# Mutants of a minibinder against ADP-ribose pyrophosphatase

Target, ADP-ribose pyrophosphatase from Flavobacteriia (possibly a single domain): MKHKIQKEEKVFDDFLKIYKAEVTHDTFNTDKEITATRLALDRGNAIAVLLYEIDTDSFLFIRQYRYPSARHGQPWIVEIPAGAIDPNESTKEAAIREVKEEIGYQIDRLEFIVEYFPSPGMLSEQISIFYGEVTSNQKTAKGGGSVSEKEDIELVKISRREIRQKLQAGFFNNSVSIISLQWYLLNKVSLKS

Starting binder, 63 residues: HQTLPELQAEFDEFVGKFPEYLSNQAEDLASGLISQDDFQRFLDAYNLTYDDYQRRLDALRRQ

Predicted starting complex, target first:
């Protein structure tokens, strides 16, 4: 299967970037090609980190205002720590930096969960999700996010015992939280009979 | 620069929540949701943090 990207241009250039291109690609089971105009919303790539705090038997989340979800009446979202990867930064370096900035924890050991496209039909972003374990004495700073970027981030601790019920109830409504917690239940918890 | 009263309050809260964490861990161990190794990791991690608080409190009390 072959494809070609032609006439790619940036048609919107702000915090979010929109690219427009002509694409030509093979079709399934035919000799015909498709040529179409497509858009991509680009915001770069990101990381997210599921953290289990062993000594308090809790997972560490953040709560912050999200304008897109506010349009659906859900302005404050509870999610795992996450953020954009800076230029010349590895995914692990970004994860360590974002956790320190958002919740004030120093972390050093991370297990890779998955890298995926959250919405490949319109968004070029890939997100890398990691798992880590901490103790509460690894909180060495206040956190709360970057004031210069007008961030206001609350640390939220949720008991490990509540995770299954909250997943089933739809409490977690974002992909990085859902994926990571389901991964945890499948890989880190003994199977129930 | 955390003060002695601030650190003491933080430690008191940490210790005060332990019965709840222990009860949850013990129940999950009994039901097979966590292993004996998982339970021991919890106890070891709690004791490590407890000892760290005691060292930090001792250091401030000597000032």
């Amino acid at each position: 299967m072959k494809h070609k990207i032609q006439k790619e241009e940036k048609v919107f250039d702000d915090f979010l970037k929109i690219y427009k291109a002509e694409v030509t690609h093979d079709t399934f089971n035919t000799d015909k090609e498709i040529t179409a105009t497509r858009l991509a919303l680009d915001r770069g790539n990101a990381i997210a980190v599921l953290l289990y705090e062993i000594d308090t038997d809790s997972f560490l989340f953040i709560r912050q205002y999200r304008y897109p979800s506010a349009r659906h009446g859900q302005p404050w979202i509870v999610e795992i720590p996450a953020g954009a990867i800076d230029p010349n930064e590895s995914t692990k370096e970004a994860a360590i930096r974002e956790v320190k900035e958002e919740i004030g924890y120093q972390i050093d050991r991370l297990e890779f969960i998955v890298e995926y496209f959250p919405s490949p039909g319109m968004l070029s972003e890939q997100i890398s999700i990691f798992y880590g374990e901490v103790t509460s004495n690894q909180k060495t700073a206040k956190g709360g996010g970057s004031v210069s970027e007008k961030e206001d981030i609350e640390l939220v601790k949720i008991s490990r015992r509540e995770i299954r019920q909250k997943l089933q109830a739809g409490f977690f409504n974002n992909s990085v939280s859902i994926i990571s917690l389901q991964w945890y239940l499948l890989n880190k918890v003994s199977l129930k009979s | 620069h955390q003060t002695l009263p601030e650190l003491q309050a933080e430690f008191d809260e940490f210790v005060g929540k332990f019965p709840e964490y222990l009860s949850n861990q013990a129940e999950d161990l009994a039901s097979g949701l966590i292993s004996q190794d998982d339970f021991q990791r919890f106890l070891d991690a709690y004791n490590l943090t407890y000892d760290d608080y005691q060292r930090r409190l001792d250091a401030l009390r000597r000032q």

The site on the target centred on the loop I54, D55 and T56, flanked by the strand residues Y52 and D57. It also took in the stretch from E133 to N137, the basic helical pair R160 and R161, and a loop bearing V189, S190 and K192. All structures were predicted, and all effects on binding were computed from the modelled interfaces rather than measured.

In the starting binder, helix 1 ran from F14, beside target D55 and T56, to N24, E27 and D28, which met target R161. The following loop reached target S190, and helix 2 lay against target I54, D55 and E133. Residues below belong to the binder unless assigned to the target.

1. The first mutant carried L33->I. L33, in the loop, had rested against target K192 and shared a backbone hydrogen bond with target S190. Compared with the starting design, this binder showed a predicted gain in affinity, and the mutation was kept. I33 retained the hydrogen bond but lost the contact with target K192, so the contacts did not explain the gain.

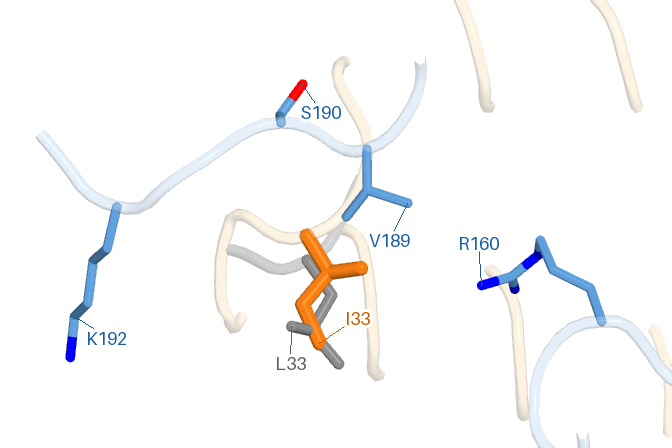
L33->I near target R160, V189, S190 and K192, with the old side chain in gray, the new one in orange and target residues in blue. In every panel, a dashed line is a polar contact in that particular model; the text counts only contacts that most of the models share.

2. R41->V replaced a helix 2 arginine that had formed a salt bridge with target E133. The mutation yielded a looser predicted binder than the best design so far and was dropped. V41 lay against target I54, a small nonpolar contact that probably did not repay the loss of the charge pair.

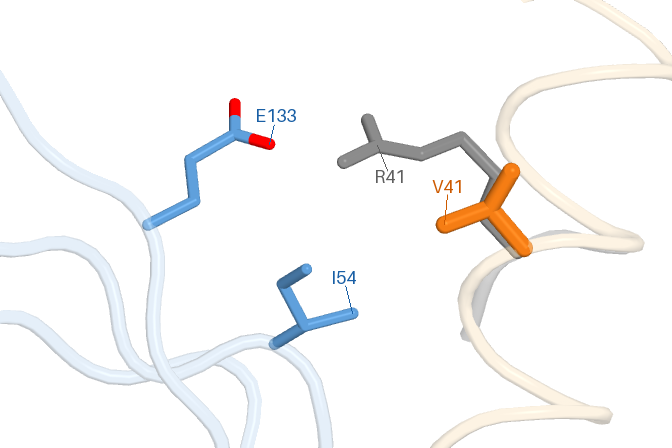
R41->V with target I54 and E133.

3. I33->L and R41->H altered the residues that had bonded to the backbone of target S190 and paired with target E133, respectively. Together they were predicted to make the binder inferior to the best design so far, and neither was kept. L33 held the backbone bond, H41 touched target I54 in place of the salt bridge, and Q25 lost its packing against target D57. Either mutation could have contributed, given mutants 1 and 2.

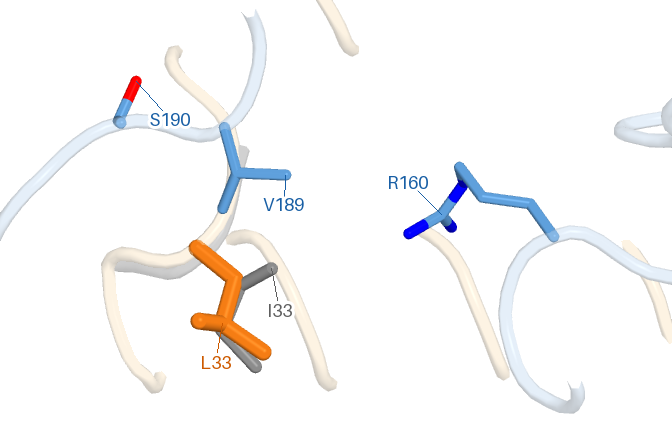
I33->L with target R160, V189 and S190.

4. D28->W was combined with G32->D. D28, on helix 1, had formed salt bridges with target R160 and R161, while G32 in the loop had only grazed target S190. This binder was a weaker predicted hit than the best design so far and was set aside. W28 lay against target R160, R161 and V189, and D32 stayed peripheral. N24 and Q25 gained hydrogen bonds to target S159 and Y52, respectively, and I33 reached target V189. These additions apparently could not replace the salt bridges, although D32 may also have carried a cost.

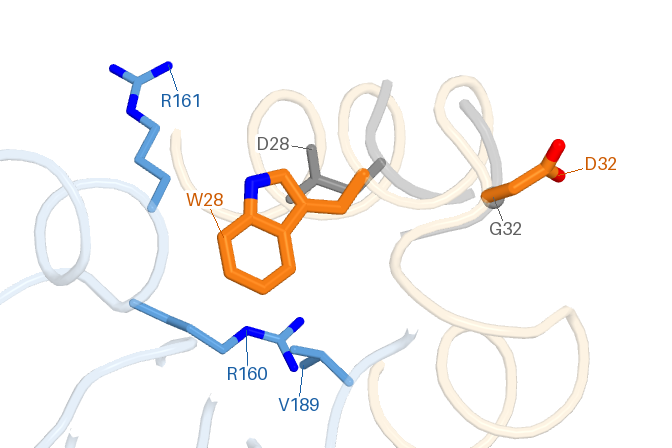
D28->W and G32->D with target R160, R161 and V189.

5. I33->V and I34->Y changed adjacent loop residues. I33 had made the backbone bond to target S190, and I34 had lightly brushed target R160 and S190. The model expected binding to fall, and both isoleucines stayed. Y34 leaned on target R160, but V33 lost the backbone bond, suggesting that one or both mutations had shifted the loop.

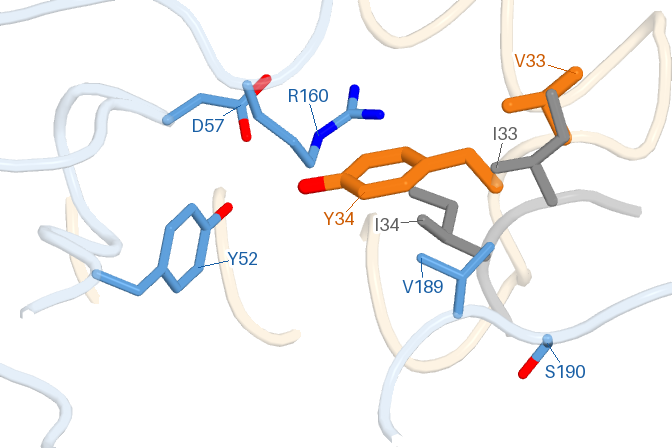
I33->V and I34->Y with target Y52, D57, R160, V189 and S190.

6. D28->A and I33->E replaced the aspartate paired with target R160 and R161 and the isoleucine bonded to target S190. Compared with the best design so far, this binder showed a large predicted loss of affinity and was discarded. It could not be placed reliably on the target, leaving no contacts to interpret. Removing the acid that faced the arginines was a plausible cause, but its effect was not separated from that of E33.

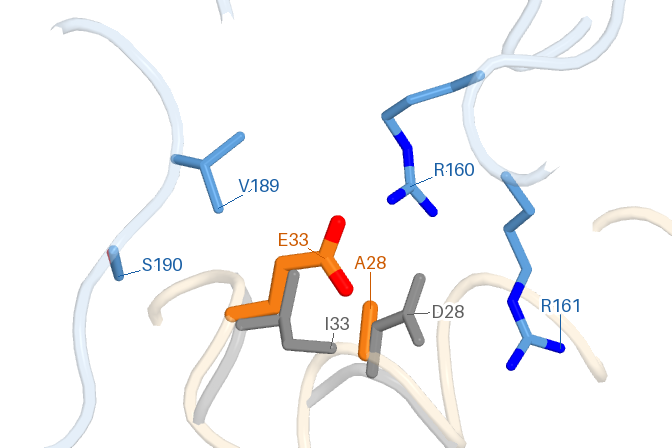
D28->A and I33->E, overlaid on the earlier design's pose, with target R160, R161, V189 and S190.

7. E27->R came with I33->Q. E27, on helix 1, had formed a salt bridge with target R161, and I33 had bonded to target S190. The pair yielded a far looser predicted binder and was not kept. The binding geometry was uncertain. Repulsion between R27 and target R161 would fit the result, though the polar replacement at position 33 may have contributed.

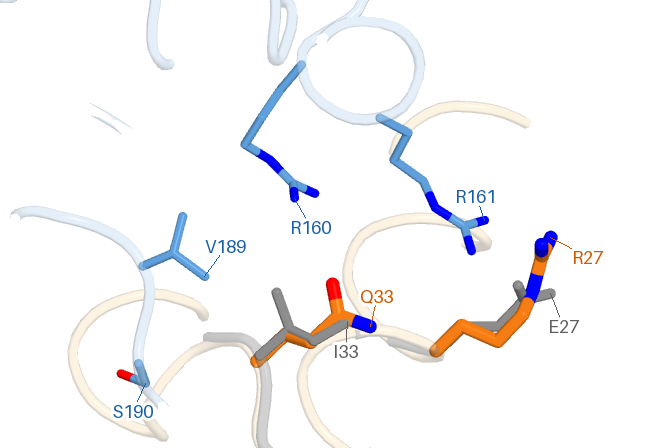
E27->R and I33->Q, overlaid on the earlier design's pose, with target R160, R161, V189 and S190.

8. F14->V and D28->R both lay on helix 1, where F14 had covered target D55 and T56 and D28 had paired with target R160 and R161. In predicted binding, this mutant was far inferior to the best design so far, which was retained. No dependable model of the complex emerged. A positive charge facing the target arginines and the loss of an aromatic ring over the target loop were both possible causes.

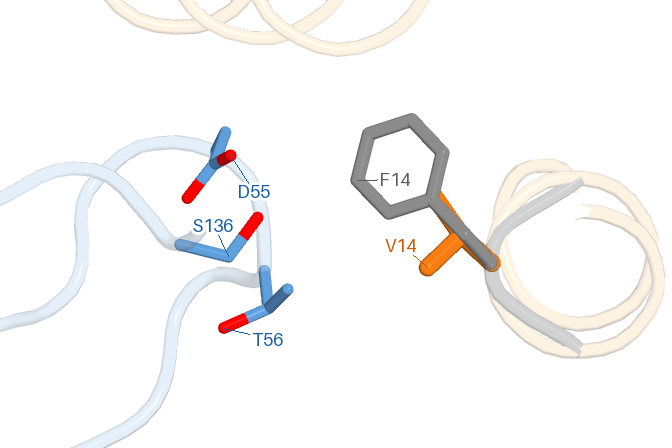
F14->V, overlaid on the earlier design's pose, with target D55, T56 and S136.

9. F14->Y added a hydroxyl to the ring that had lain against target D55 and T56. T49->V removed one from a helix 2 residue that had touched and hydrogen-bonded to target D55. The binder with both was a much stronger predicted hit and became the best design so far. Y14 now hydrogen-bonded to target D55 while still resting on it, and V49 fitted against target D55, T135 and N137. The target aspartate thus kept a polar partner while position 49 packed more broadly, a likely benefit that could not be assigned to either mutation alone.

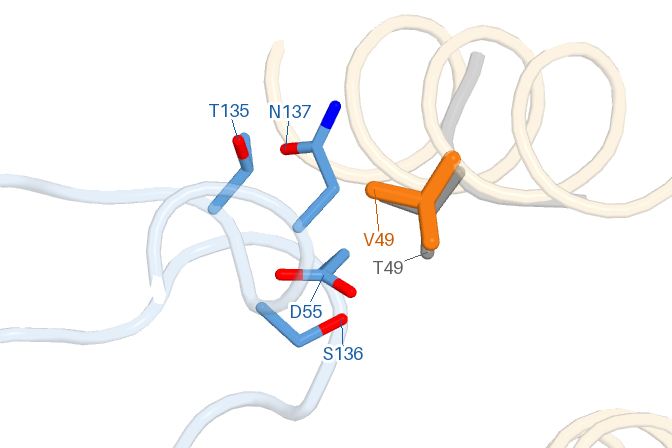
T49->V with target D55, T135, S136 and N137.

10. V49->Q put a longer, polar side chain where valine had contacted target D55, T135 and N137. The model expected binding to fall sharply, and V49 stayed. Q49 hydrogen-bonded to target S136 and touched target N137, but no longer packed against target D55 or T135. Elsewhere, Y14 gained contact with target T56, and I33 recovered its backbone bond to target S190, which had lapsed in mutant 9. The compact fit of valine appeared to matter more than these additions.

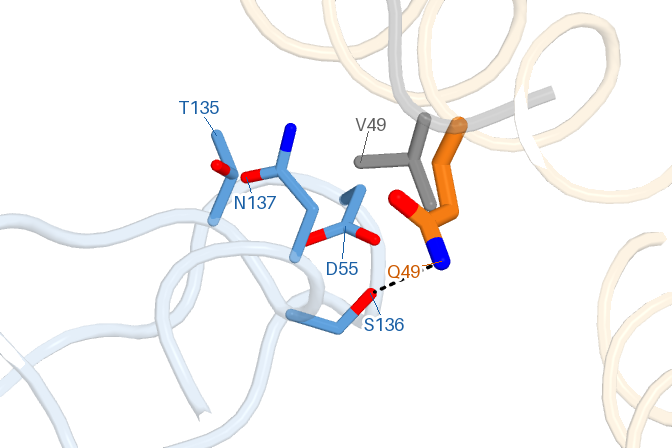
V49->Q with target D55, T135, S136 and N137.

11. R41->F and F42->K changed neighbours on helix 2, where R41 had paired with target E133 and F42 had rested on target D55. Compared with the best design so far, this binder showed essentially no change in predicted affinity and was not adopted. Both new residues touched target I54. K42 also formed a hydrogen bond with target Y52 and a salt bridge with target D57, but sat near the positive charge of target R160. Y21 gained contacts with target I54, D55 and D57, while N24 lost its hydrogen bond to target R161. Gains and losses, including that of the R41 salt bridge, seemed to cancel.

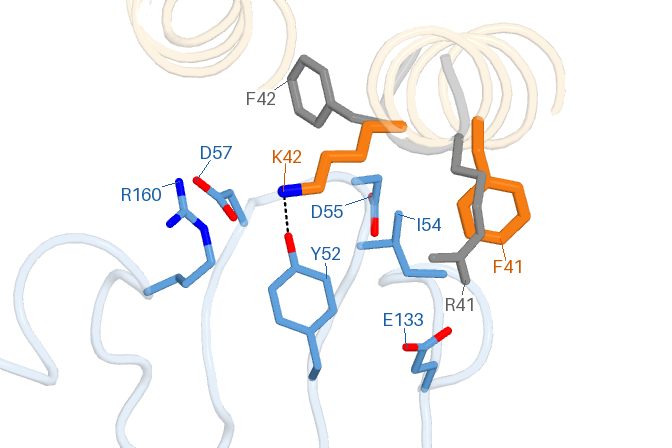
R41->F and F42->K with target Y52, I54, D55, D57, E133 and R160.

12. Q25->H was paired with F42->I. Q25, on helix 1, had hydrogen-bonded to target D57, and F42 had lain against target D55. These mutations yielded a much looser predicted binder and were dropped. H25 preserved the hydrogen bond, whereas I42 only skimmed target Y52, I54 and D55. Y21 gained contact with target D55, and D28 came near the like charge of target D57. Lost aromatic packing was a reasonable explanation, although a cost from H25 was not excluded.

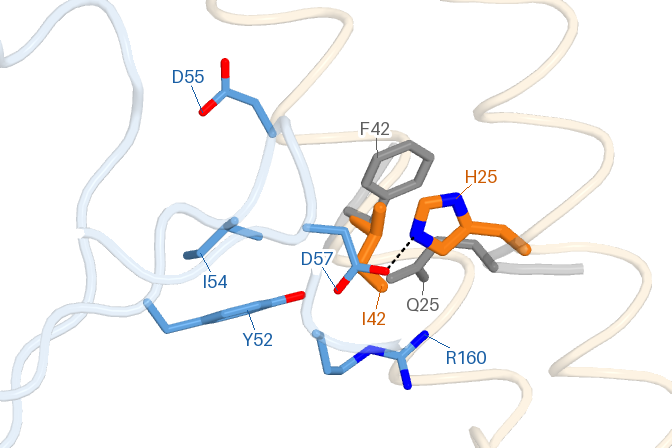
Q25->H and F42->I with target Y52, I54, D55, D57 and R160.

13. V49->R introduced a long, charged side chain at the position that had touched target D55, T135 and N137. It was predicted to make binding far inferior to that of the best design so far, and was not kept. R49 hydrogen-bonded to target S136 and N137, and I33 regained its bond to target S190, but the packing against target D55 and T135 disappeared. As with glutamine, added hydrogen bonds seemed a poor exchange for a close fit.

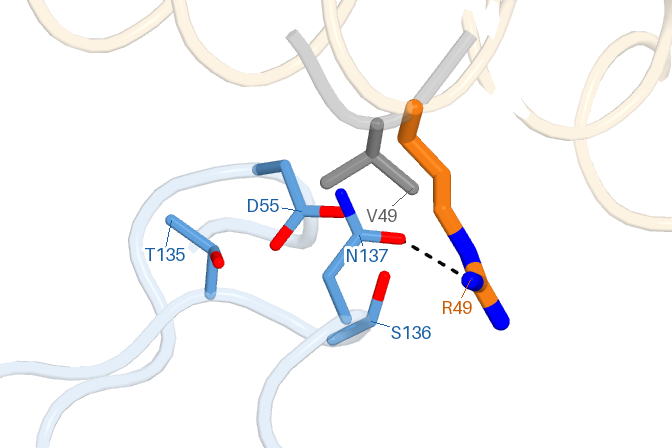
V49->R with target D55, T135, S136 and N137.

14. Y21->L and A26->K lay on helix 1. Y21 had rested against target T56, and A26 had made no consistent contact. The binder with both was a stronger predicted hit and became the best design so far. L21 still touched target T56, K26 did not engage the target, and D28 moved near the negative charge of target D57. These contacts did not account for the improvement, and neither mutation was tested alone.

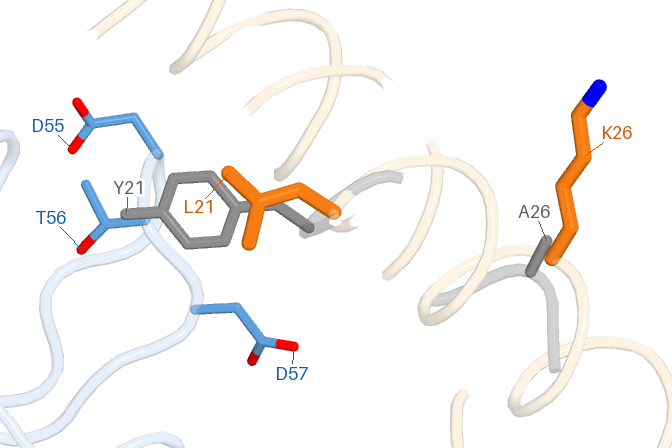
Y21->L and A26->K with target D55, T56 and D57.

15. Y14->N was combined with A45->I. Y14 had packed against and hydrogen-bonded to target D55, and A45, on helix 2, had sat against target I54 and D55. The model expected binding to fall steeply, and neither mutation was kept. N14 touched target S136 and bonded to target K157, I45 met target I54 and T135, and binder D52 bonded to target N137. Both mutated positions had lost contact with target D55, which probably outweighed the new interactions.

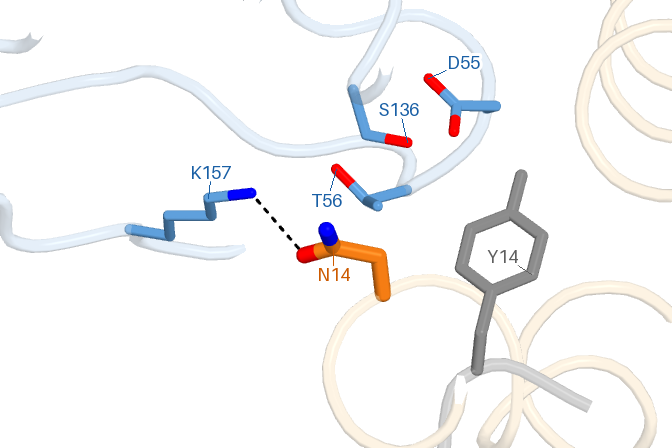
Y14->N with target D55, T56, S136 and K157.

16. Q25->D and D28->L moved an acidic group about one turn along helix 1. Q25 had hydrogen-bonded to target D57, and D28, though close to that same acid, had paired with target R160 and R161. Compared with the best design so far, this binder showed a large predicted loss of affinity and was discarded. D25 formed a salt bridge with target R160 but faced the like charge of target D57, while L28 scarcely reached the target. The relocated acid apparently could not substitute for the original arrangement.

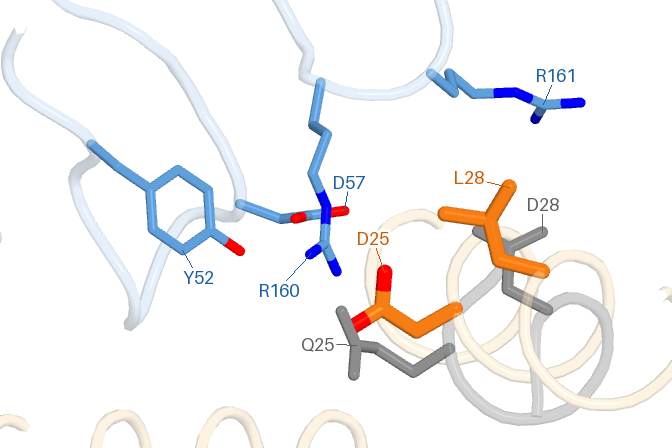
Q25->D and D28->L with target Y52, D57, R160 and R161.

17. H1->Q, at the N terminus, and K17->N, on helix 1, changed residues with no persistent target contact. They yielded a binder predicted to be about equivalent to the best design so far and were not adopted. Neither new residue engaged the target, consistent with both positions lying outside the interface.

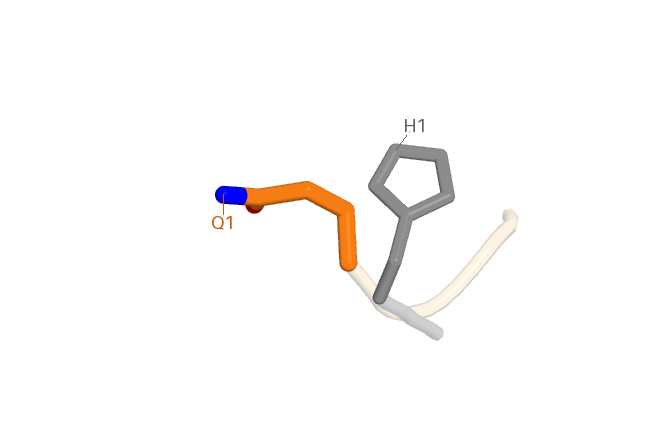
H1->Q, with no target residue near enough to be drawn.

18. G32->Q came with R41->N. G32 had made only glancing contact with target S190 and K192, and R41 had paired with target E133. In predicted binding, the mutant was on par with the best design so far, which was retained. Q32 lay against target K192, while N41 lost the salt bridge and merely brushed target I54. The new loop contact may have offset that loss.

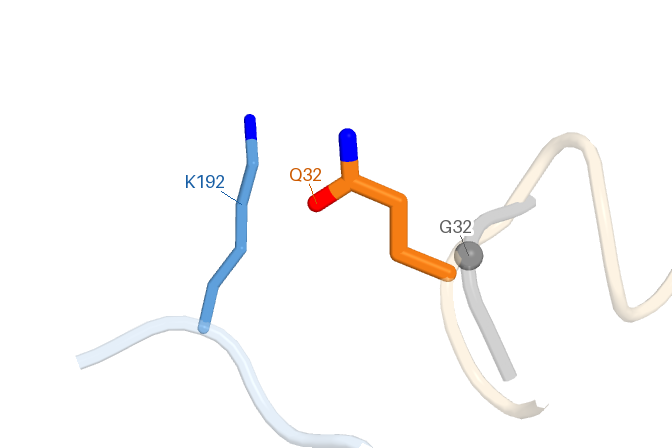
G32->Q with target K192.

The best design overall was mutant 14, which carried F14->Y, Y21->L, A26->K, L33->I and T49->V. It was predicted to bind far better than the start, and its interface was modelled with confidence.

Final sequence: HQTLPELQAEFDEYVGKFPELLSNQKEDLASGIISQDDFQRFLDAYNLVYDDYQRRLDALRRQ

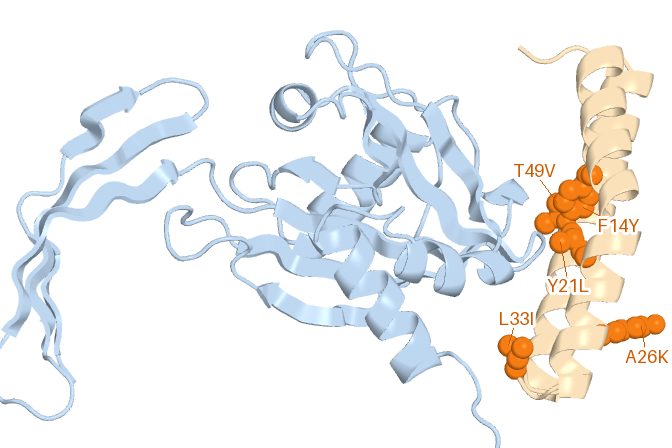
The final complex, with the target in pale blue, the binder in pale orange and the side chains that differ from the start as orange spheres.

The predictions favored a binder that closely surrounded target D55. In the best arrangement, Y14 supplied a ring and a hydrogen bond, F42 an aromatic surface, A45 a small side chain, and V49 a compact nonpolar group that also reached target T135 and N137. The evidence was clearest at position 49, where the longer, polar glutamine and arginine each caused a large predicted loss. Nearby, L21 covered target T56, though its benefit was not separated from that of K26.

The predictions also favored acids at positions 27 and 28, facing the target's R160 and R161 pair, supported by the neutral amides N24 and Q25 bonded to target R161 and D57, respectively. Every mutant lacking either acid fared worse, although each carried a second mutation. Isoleucine was preferred at position 33, and R41 opposite target E133 appeared useful but replaceable alongside other changes. On this computed evidence, the changes to avoid were removing or reversing the acidic charges, placing an acid at position 25 beside target D57, and trading close packing around target D55 for hydrogen bonds at the edge of the site.